Client: The target is a regulator of nucleoside diphosphate kinase from Pirellulaceae, and the site mixes charged side chains, which like water, with hydrophobic ones, which favor burial. How does a nanobody accommodate both?

The target sequence is: MFPPNITINKADQLRLLELLATEYKKVAGCKQHFIDLQNELRRAKLVELGQVPRDCVTMNSIVRLWDNENKESQTYTLVYPEYEDIKASRLSILSPIGTAILGSRVGDIVSWQVPIGQRHIKIEEVLYQPEREDKVA

The starting nanobody is: QLQLQESGPGLVKPSETLSLTCTVSGGSMNPFISAWGWIRQPPGKGLEWIGHIFTTGTAMYEPSLENRVTISVDTSKNQFSLKLSSVTAADTAVYYCARLDFEKARLHRGQGTLVTVSS

This is the structural model for those sequences.
């Protein structure tokens, strides 16, 4: 089964593709989850800011994630790398889990590879989405 | 810098319980992004996953060991432990404690400690 196309606004798509291009210039080479994110972005359904679904994980959104294995939820803000701070619950888009959740919808089960197999988590709720809050302002 | 150090007896008699402790320093035990695990390497074989535990107390074990293994965590001491009961010579191995780092999709393990099961 092929995964569905993610939905993203054009400004974030362009910024993320530029970020990945910069990462590819680094000596360490390309990581597989960067390649995966790039492919997701290139095939993404592009929408205007006001057209992003309210239950979609977007850049700078606050999302609650459920882990059925651990029986616990945790809330994170998905951020660009310069704002990463896991102690403050700010999760970088360049991390394996960050790349896995971008563009997912509430109810989706997302996965990423770890040394002992795969981790699975569920998108439980999108608590804040900049696209919605900008409309309210 | 996060550090993991195994401790416990290096020699255990058959039918007794193997007991190891891992002390975590240089960081905190975060339940969502990390789990705390034990792996082992028997002589001449590859690494074997034994199980892991979240700081919530939820543990997952290798099915073939499930009836003999208990992993526990004490976050107040930054420690987690392994008990493997009814050991035989087949349980002789280097035992490693580890942090399963789900954020970076990496396993960070200690130096390892040899446990020999012998009469």
């Amino acid at each position: 089964m092929f995964p569905p196309n993610i939905t993203i606004n054009k400004a974030d798509q362009l910024r993320l593709l530029e970020l990945l291009a910069t990462e590819y210039k680094k000596v360490a080479g390309c990581k597989q989850h960067f390649i995966d994110l790039q492919n997701e972005l290139r095939r993404a359904k592009l929408v205007e800011l006001g057209q992003v679904p309210r239950d979609c994980v977007t850049m700078n959104s606050i999302v609650r994630l459920w882990d059925n294995e651990n029986k616990e939820s945790q809330t994170y803000t998905l951020v660009y790398p310069e704002y990463e701070d896991i102690k403050a619950s700010r999760l970088s888009i360049l991390s394996p889990i960050g790349t896995a959740i971008l563009g997912s919808r509430v109810g989706d089960i997302v996965s990423w590879q770890v040394p002992i197999g795969q981790r699975h988590i569920k998108i439980e709720e999108v608590l804040y989405q900049p696209e919605r809050e900008d409309k309210v302002a | 810098q996060l550090q993991l150090q195994e401790s416990g007896p290096g020699l255990v008699k058959p039918s007794e319980t193997l007991s190891l402790t891992c002390t975590v320093s240089g960081g905190s035990m975060n339940p969502f992004i990390s789990a705390w695990g034990w792996i082992r390497q028997p002589p001449g074989k590859g690494l074997e996953w034994i199980g892991h535990i979240f700081t919530t107390g939820t543990a997952m074990y290798e099915p073939s060991l499930e009836n003999r293994v208990t992993i526990s965590v004490d976050t107040s001491k930054n420690q987690f432990s392994l008990k493997l009961s009814s050991v035989t010579a087949a349980d002789t191995a280097v035992y490693y404690c580890a942090r399963l780092d789900f954020e970076k999709a990496r396993l960070h393990r200690g130096q390892g400690t040899l446990v020999t099961v012998s009469s």

Consultant: We can judge by comparing each variant with the best design so far, the baseline. All structures and binding effects here are computed, with no experimental measurement behind them. Residues are numbered sequentially along each chain, without an antibody numbering scheme.

Client: What does the first step, I33L/R106L, do?

Consultant: It is predicted to impair binding. It reshapes a hydrophobic side chain in the binder's CDR1 loop and removes a positive charge from CDR3. Neither this variant nor the start can be placed reliably on the target, so contacts offer no explanation.

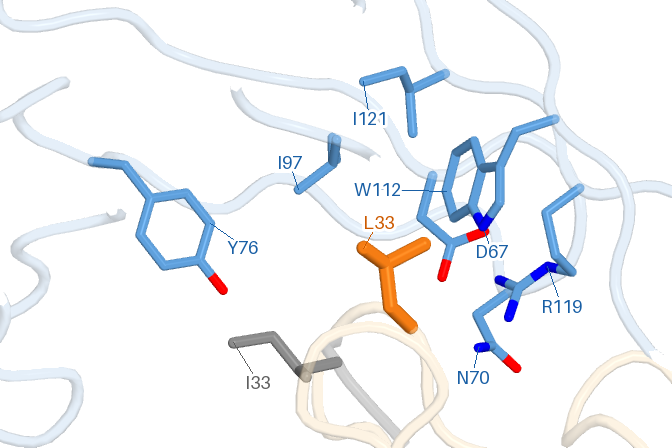
I33L near target Y76, I97 and W112, with the old side chain gray, the new one orange and target residues blue. These views use one predicted model apiece and draw its polar contacts as dashes; a bond that most other predictions lack is treated as absent in the text.

Client: And A105D?

Consultant: That scores below the start, which remains the baseline. A small CDR3 methyl group gives way to an acidic side chain, but the binding geometry is still too uncertain to say why that hurts.

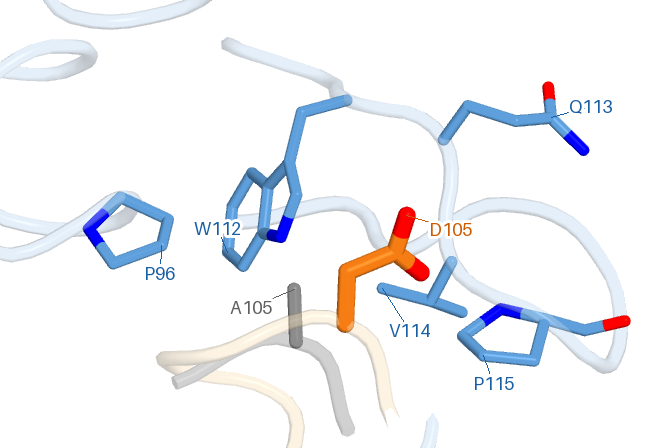
A105D beside target P96, V114 and P115.

Client: What about M60K/R106E?

Consultant: It is predicted to bind better and becomes the baseline. The nanobody now has a credible position, with its K60 in CDR2 grazing target E69 and its E106 grazing target P115. The redistributed charge may suit the site's acidic residues, though these contacts are faint and neither change can be credited alone.

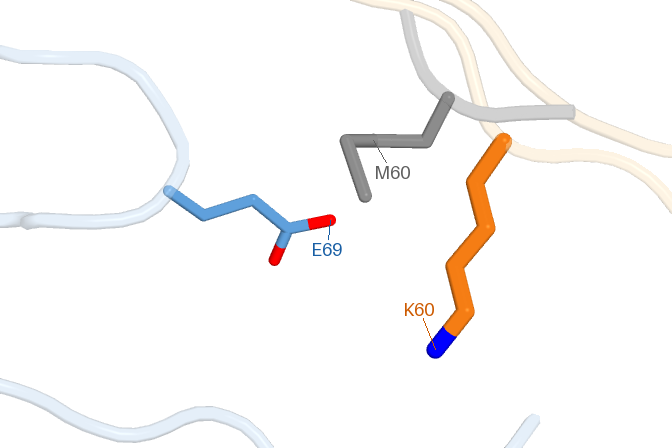
M60K with target E69.

Client: How does L100Q/F102M fare?

Consultant: It is a far poorer predicted binder. In the baseline's CDR3, L100 rests against target I116, while F102 lies against target V114 and R119 and hydrogen bonds through its backbone to W112. The variant has no dependable placement. Polar glutamine may suit that hydrophobic surface badly, but methionine could contribute too.

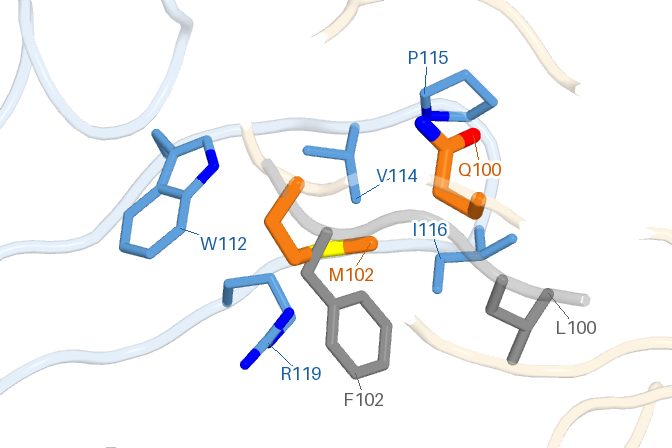
L100Q/F102M among target W112, V114, I116 and R119.

Client: What happens with E103I/K104H?

Consultant: The pair is predicted to improve binding and is carried forward. Binder E103 touches target I86 but sits close to another negative charge, target E84. Isoleucine removes that pairing and nestles among target I86, L91 and I97. Next door, binder K104 only brushes target P96, whereas histidine hydrogen bonds to E84. Both replacements plausibly fit their surroundings better. Elsewhere, binder I33 gains contact with target W112, and binder F54 leaves target R119.

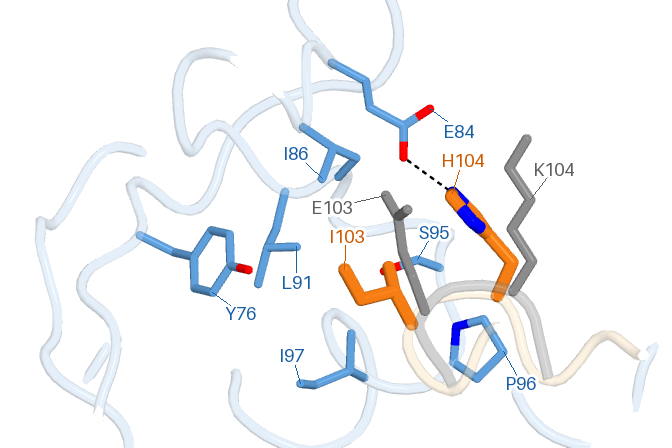
E103I/K104H with target E84, I86, L91 and I97.

Client: And H52V/K60N, in CDR2?

Consultant: It scores below the baseline. Binder H52 hydrogen bonds to target E69; valine cannot, and touches target I116 instead. Asparagine at 60 keeps no consistent contact. Both changes withdraw a partner from E69, which may explain the decline.

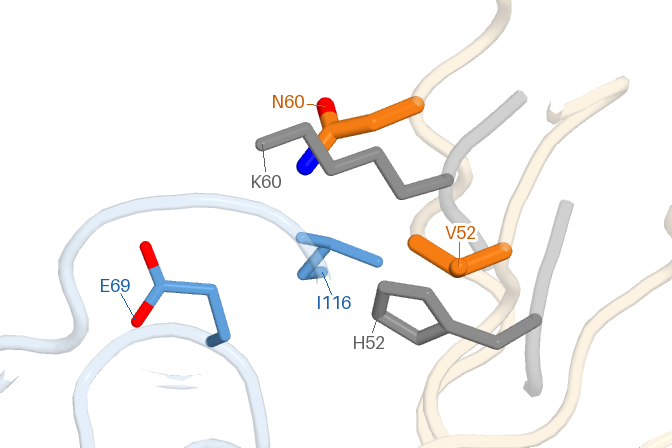
H52V/K60N with target E69 and I116.

Client: What does F32Y/A105G do?

Consultant: It is predicted to bind worse. Binder F32 lies across target D67, E72, S73, Q74 and Y76, while tyrosine merely skims Q74, Y76 and I86. Binder A105 fits against target P96 and V114, which glycine hardly reaches. Binder I33 also shifts from target W112 to Y76. Looser packing at either changed position could be responsible.

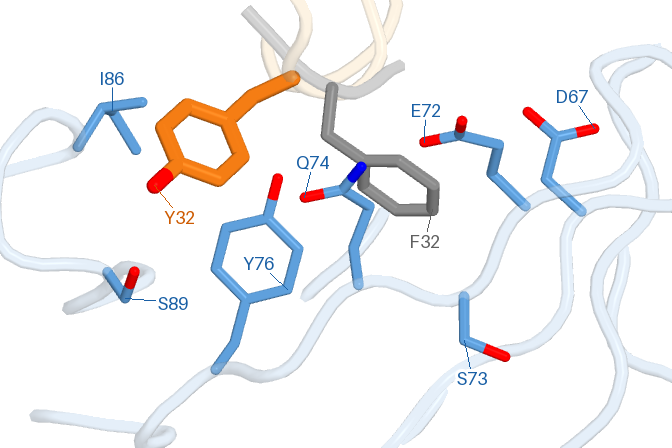
F32Y near target D67, Q74, Y76 and I86.

Client: How about T56Q/F102M?

Consultant: This is a poorer predicted binder. Glutamine still touches target N70 but lacks threonine's hydrogen bond to it, while methionine preserves phenylalanine's contacts. Binder H52 loses its bond to target E69, although binder K60 gains a salt bridge there and binder F54 meets target R119. The lost hydrogen bonds may outweigh those gains.

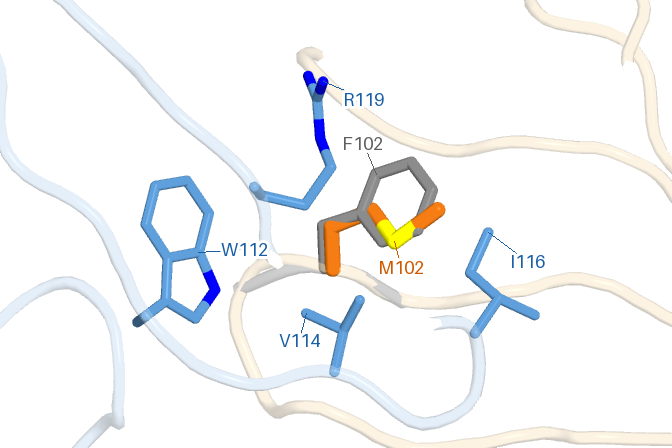
F102M with target W112, V114, I116 and R119.

Client: And F32N/A105M?

Consultant: It scores far below the baseline, and the modelled complex becomes unreliable. Asparagine gives up the broad ring that covers target Q74 and Y76, while methionine may crowd the space beside target P96 and V114. This step cannot separate those possibilities.

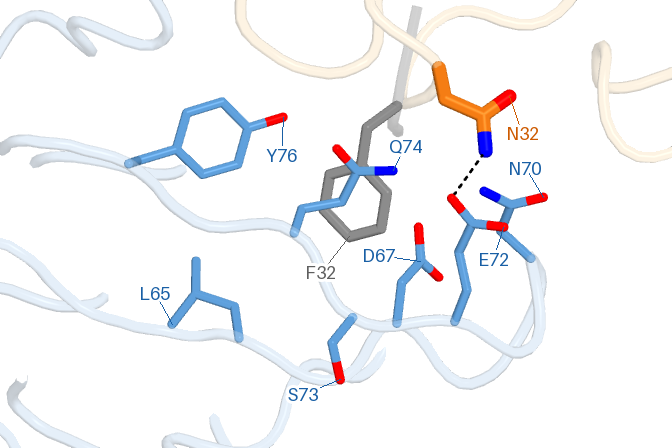
F32N near target D67, E72, Q74 and Y76.

Client: What comes of L100S/I103T?

Consultant: Predicted binding is much worse, again without a trustworthy placement. Two hydrophobic binder residues, one facing target I116 and the other I86, L91 and I97, become smaller and polar. Hydroxyl groups are probably poor substitutes against these hydrocarbon surfaces.

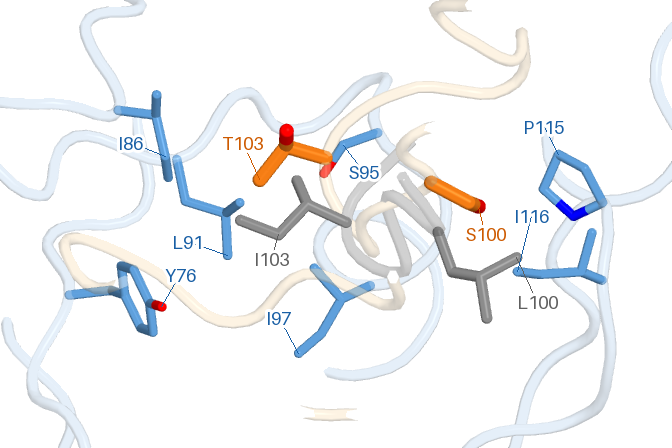
L100S/I103T with target I86, L91, I97 and I116.

Client: How does I33V/H52N compare?

Consultant: It is predicted to impair binding. The shorter valine loses target W112 and only grazes Y76 and I86, and asparagine fails to keep histidine's bond to target E69. Binder F102 also loses target I116. A new salt bridge from binder K60 to E69 apparently does not compensate.

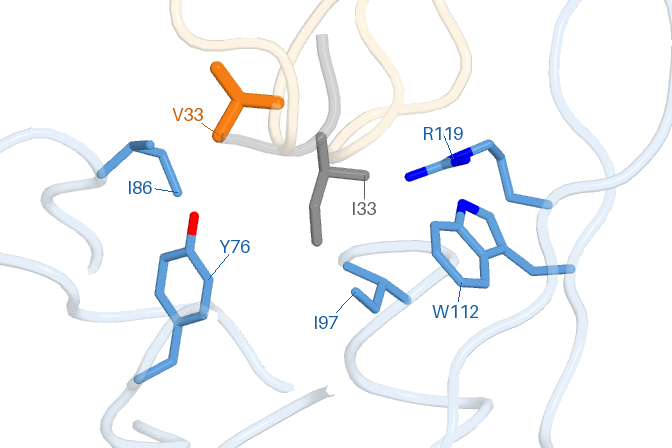
I33V near target Y76, I86 and W112.

Client: What about F102S alone?

Consultant: It scores about level with the baseline, so F102 stays. Serine keeps the backbone hydrogen bond to target W112 and trades contact with V114 and I116 for a hydrogen bond to R119. Binder I33 gains contact with target D67 and a backbone bond to R119, which binder F54 also touches. Binder W49 and H52 lose their links to target I116 and E69, respectively. The exchanges seem to balance, so the ring is not indispensable.

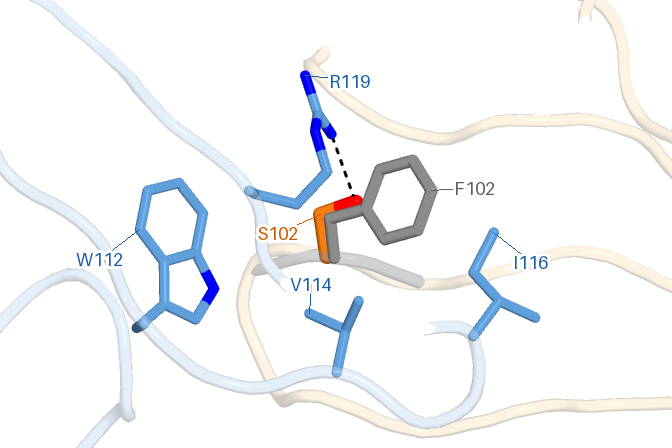
F102S with target W112, V114, I116 and R119.

Client: And F54L/F102V?

Consultant: That pair is predicted to bind far worse. Leucine keeps target E69 but loses N70; valine keeps the backbone bond to target W112 but loses V114 and I116. Binder H52 and T56 lose their hydrogen bonds, and binder I33 leaves W112. New contacts from binder P31 and L100 seem insufficient. Since serine is tolerated at 102, disruption around CDR2 or valine's branched shape is a likelier cause than losing the F102 ring.

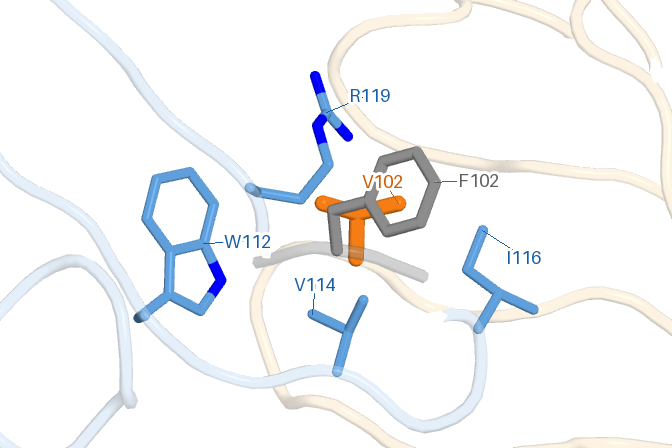
F102V with target W112, V114, I116 and R119.

Client: What does F32K/I33L do?

Consultant: It scores above the baseline and replaces it. Lysine keeps contact with target Q74 and Y76 and adds a hydrogen bond to S89, while leucine settles against target Y76 rather than W112. A long carbon chain with a polar tip may suit this mixed surface. I33L also appears in the poorer first variant, so its own contribution is unresolved.

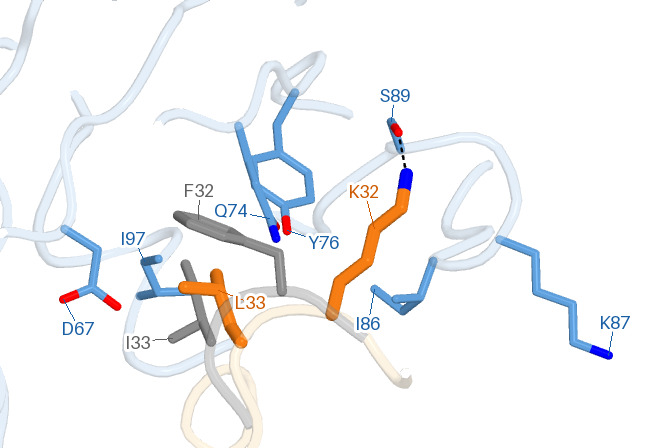
F32K/I33L with target Q74, Y76 and S89.

Client: How about F54Y/K60S?

Consultant: Predicted binding is essentially unchanged, and the baseline stands. Tyrosine retains the ring's contacts with target E69 and N70 and adds hydrogen bonds to E69 and R119. Serine replaces lysine's contact with E69 by a hydrogen bond. Extra bonds need not bring a net gain, perhaps because polar groups must shed water to form them.

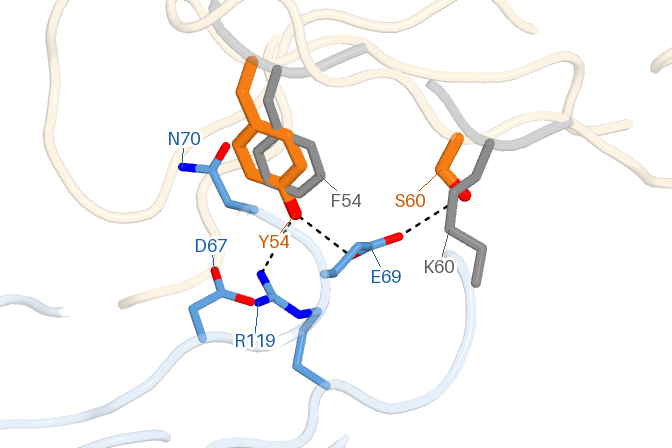
F54Y/K60S with target E69, N70 and R119.

Client: And L100K?

Consultant: It is a much poorer predicted binder, with no reliable position on the target. This single change isolates binder L100, which leans on target I116. A charge beside that hydrophobic residue is probably costly, consistent with the steep declines in the pairs containing glutamine or serine here.

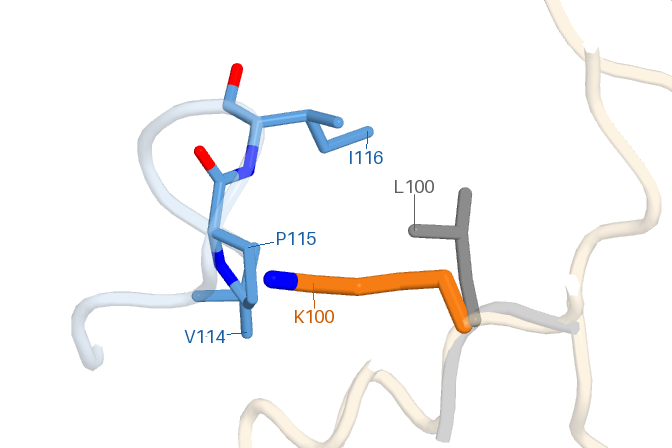
L100K laid onto the baseline's pose, beside target V114, P115 and I116.

Client: What happens with F102G/E106L?

Consultant: It scores far below the baseline, and its placement becomes uncertain. Glycine removes the side chain facing target V114, I116 and R119 and may loosen the backbone that bonds to W112. Binder E106 only brushes target P115, but its charge could matter, so either change may be responsible.

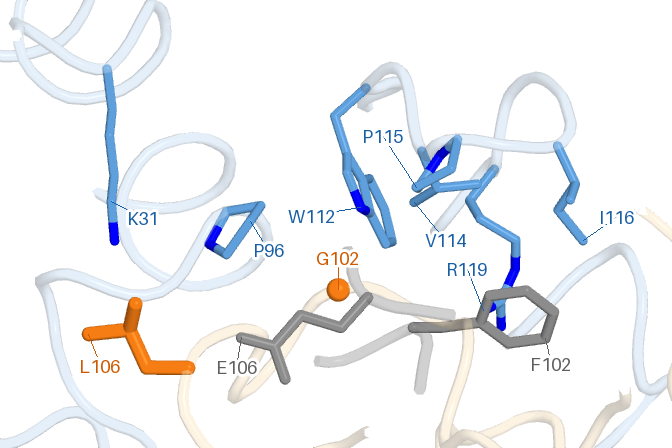
F102G/E106L near target W112, V114, P115 and R119.

Client: And T58H?

Consultant: It is predicted to bind better and is kept. Threonine at this CDR2 position scarcely reaches target E69, whereas histidine lies against target N70 and K71. Binder T56 also gains packing against N70, and binder K60 forms a salt bridge with E69. The larger side chain plausibly helps CDR2 seat against this stretch.

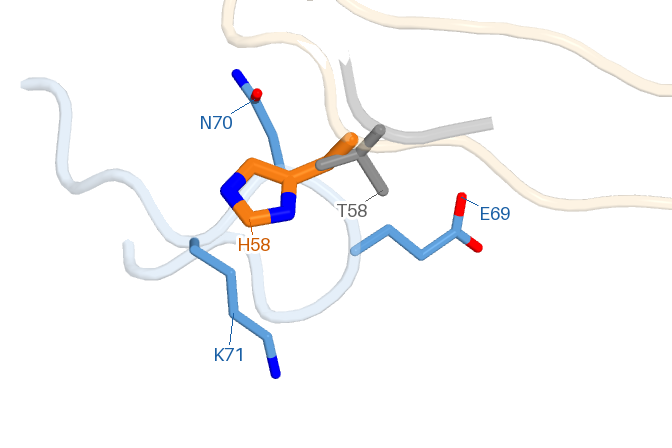
T58H with target E69, N70 and K71.

Client: Which design comes out best overall?

Consultant: The one carrying F32K/I33L/T58H/M60K/E103I/K104H/R106E. It is predicted to bind far better than the start, with a confidently modelled interface.

Its sequence is: QLQLQESGPGLVKPSETLSLTCTVSGGSMNPKLSAWGWIRQPPGKGLEWIGHIFTTGHAKYEPSLENRVTISVDTSKNQFSLKLSSVTAADTAVYYCARLDFIHAELHRGQGTLVTVSS

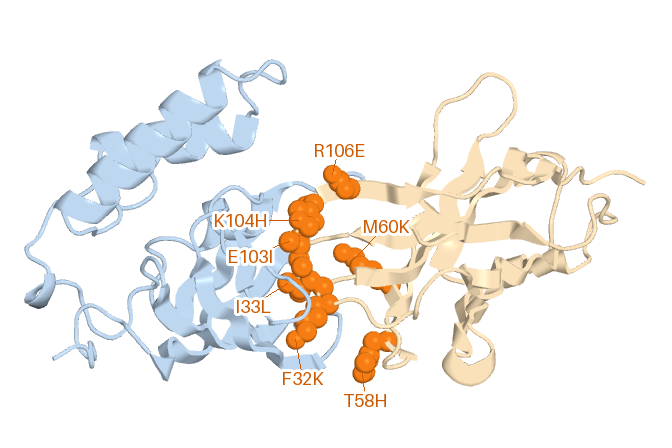
The whole final complex, with the target pale blue, the binder pale orange and side chains that differ from the start as orange spheres.

Client: So what does this target want from a binder?

Consultant: The predictions favor hydrophobic CDR3 side chains on the target's hydrophobic patches: binder L100 against I116, binder I103 among I86, L91 and I97, and a compact binder A105 against P96 and V114. Binder position 102 supplies a backbone bond to target W112 and accepts phenylalanine or serine, while binder H104 offers target E84 a hydrogen bond.

Around that core, they favor polar partners for target E69, N70 and K71, supplied by binder H52, T56, H58 and K60, with an aromatic ring at 54. In CDR1, K32 and L33 together cover target Y76, with the lysine reaching target S89.

They disfavor polar or charged residues at binder position 100, an acid near target E84, glycine, aspartate or methionine at 105, and most changes that cost CDR2 its hydrogen bonds. Many of these preferences rest on paired changes; leucine at 100 and histidine at 58 have the clearest individual support.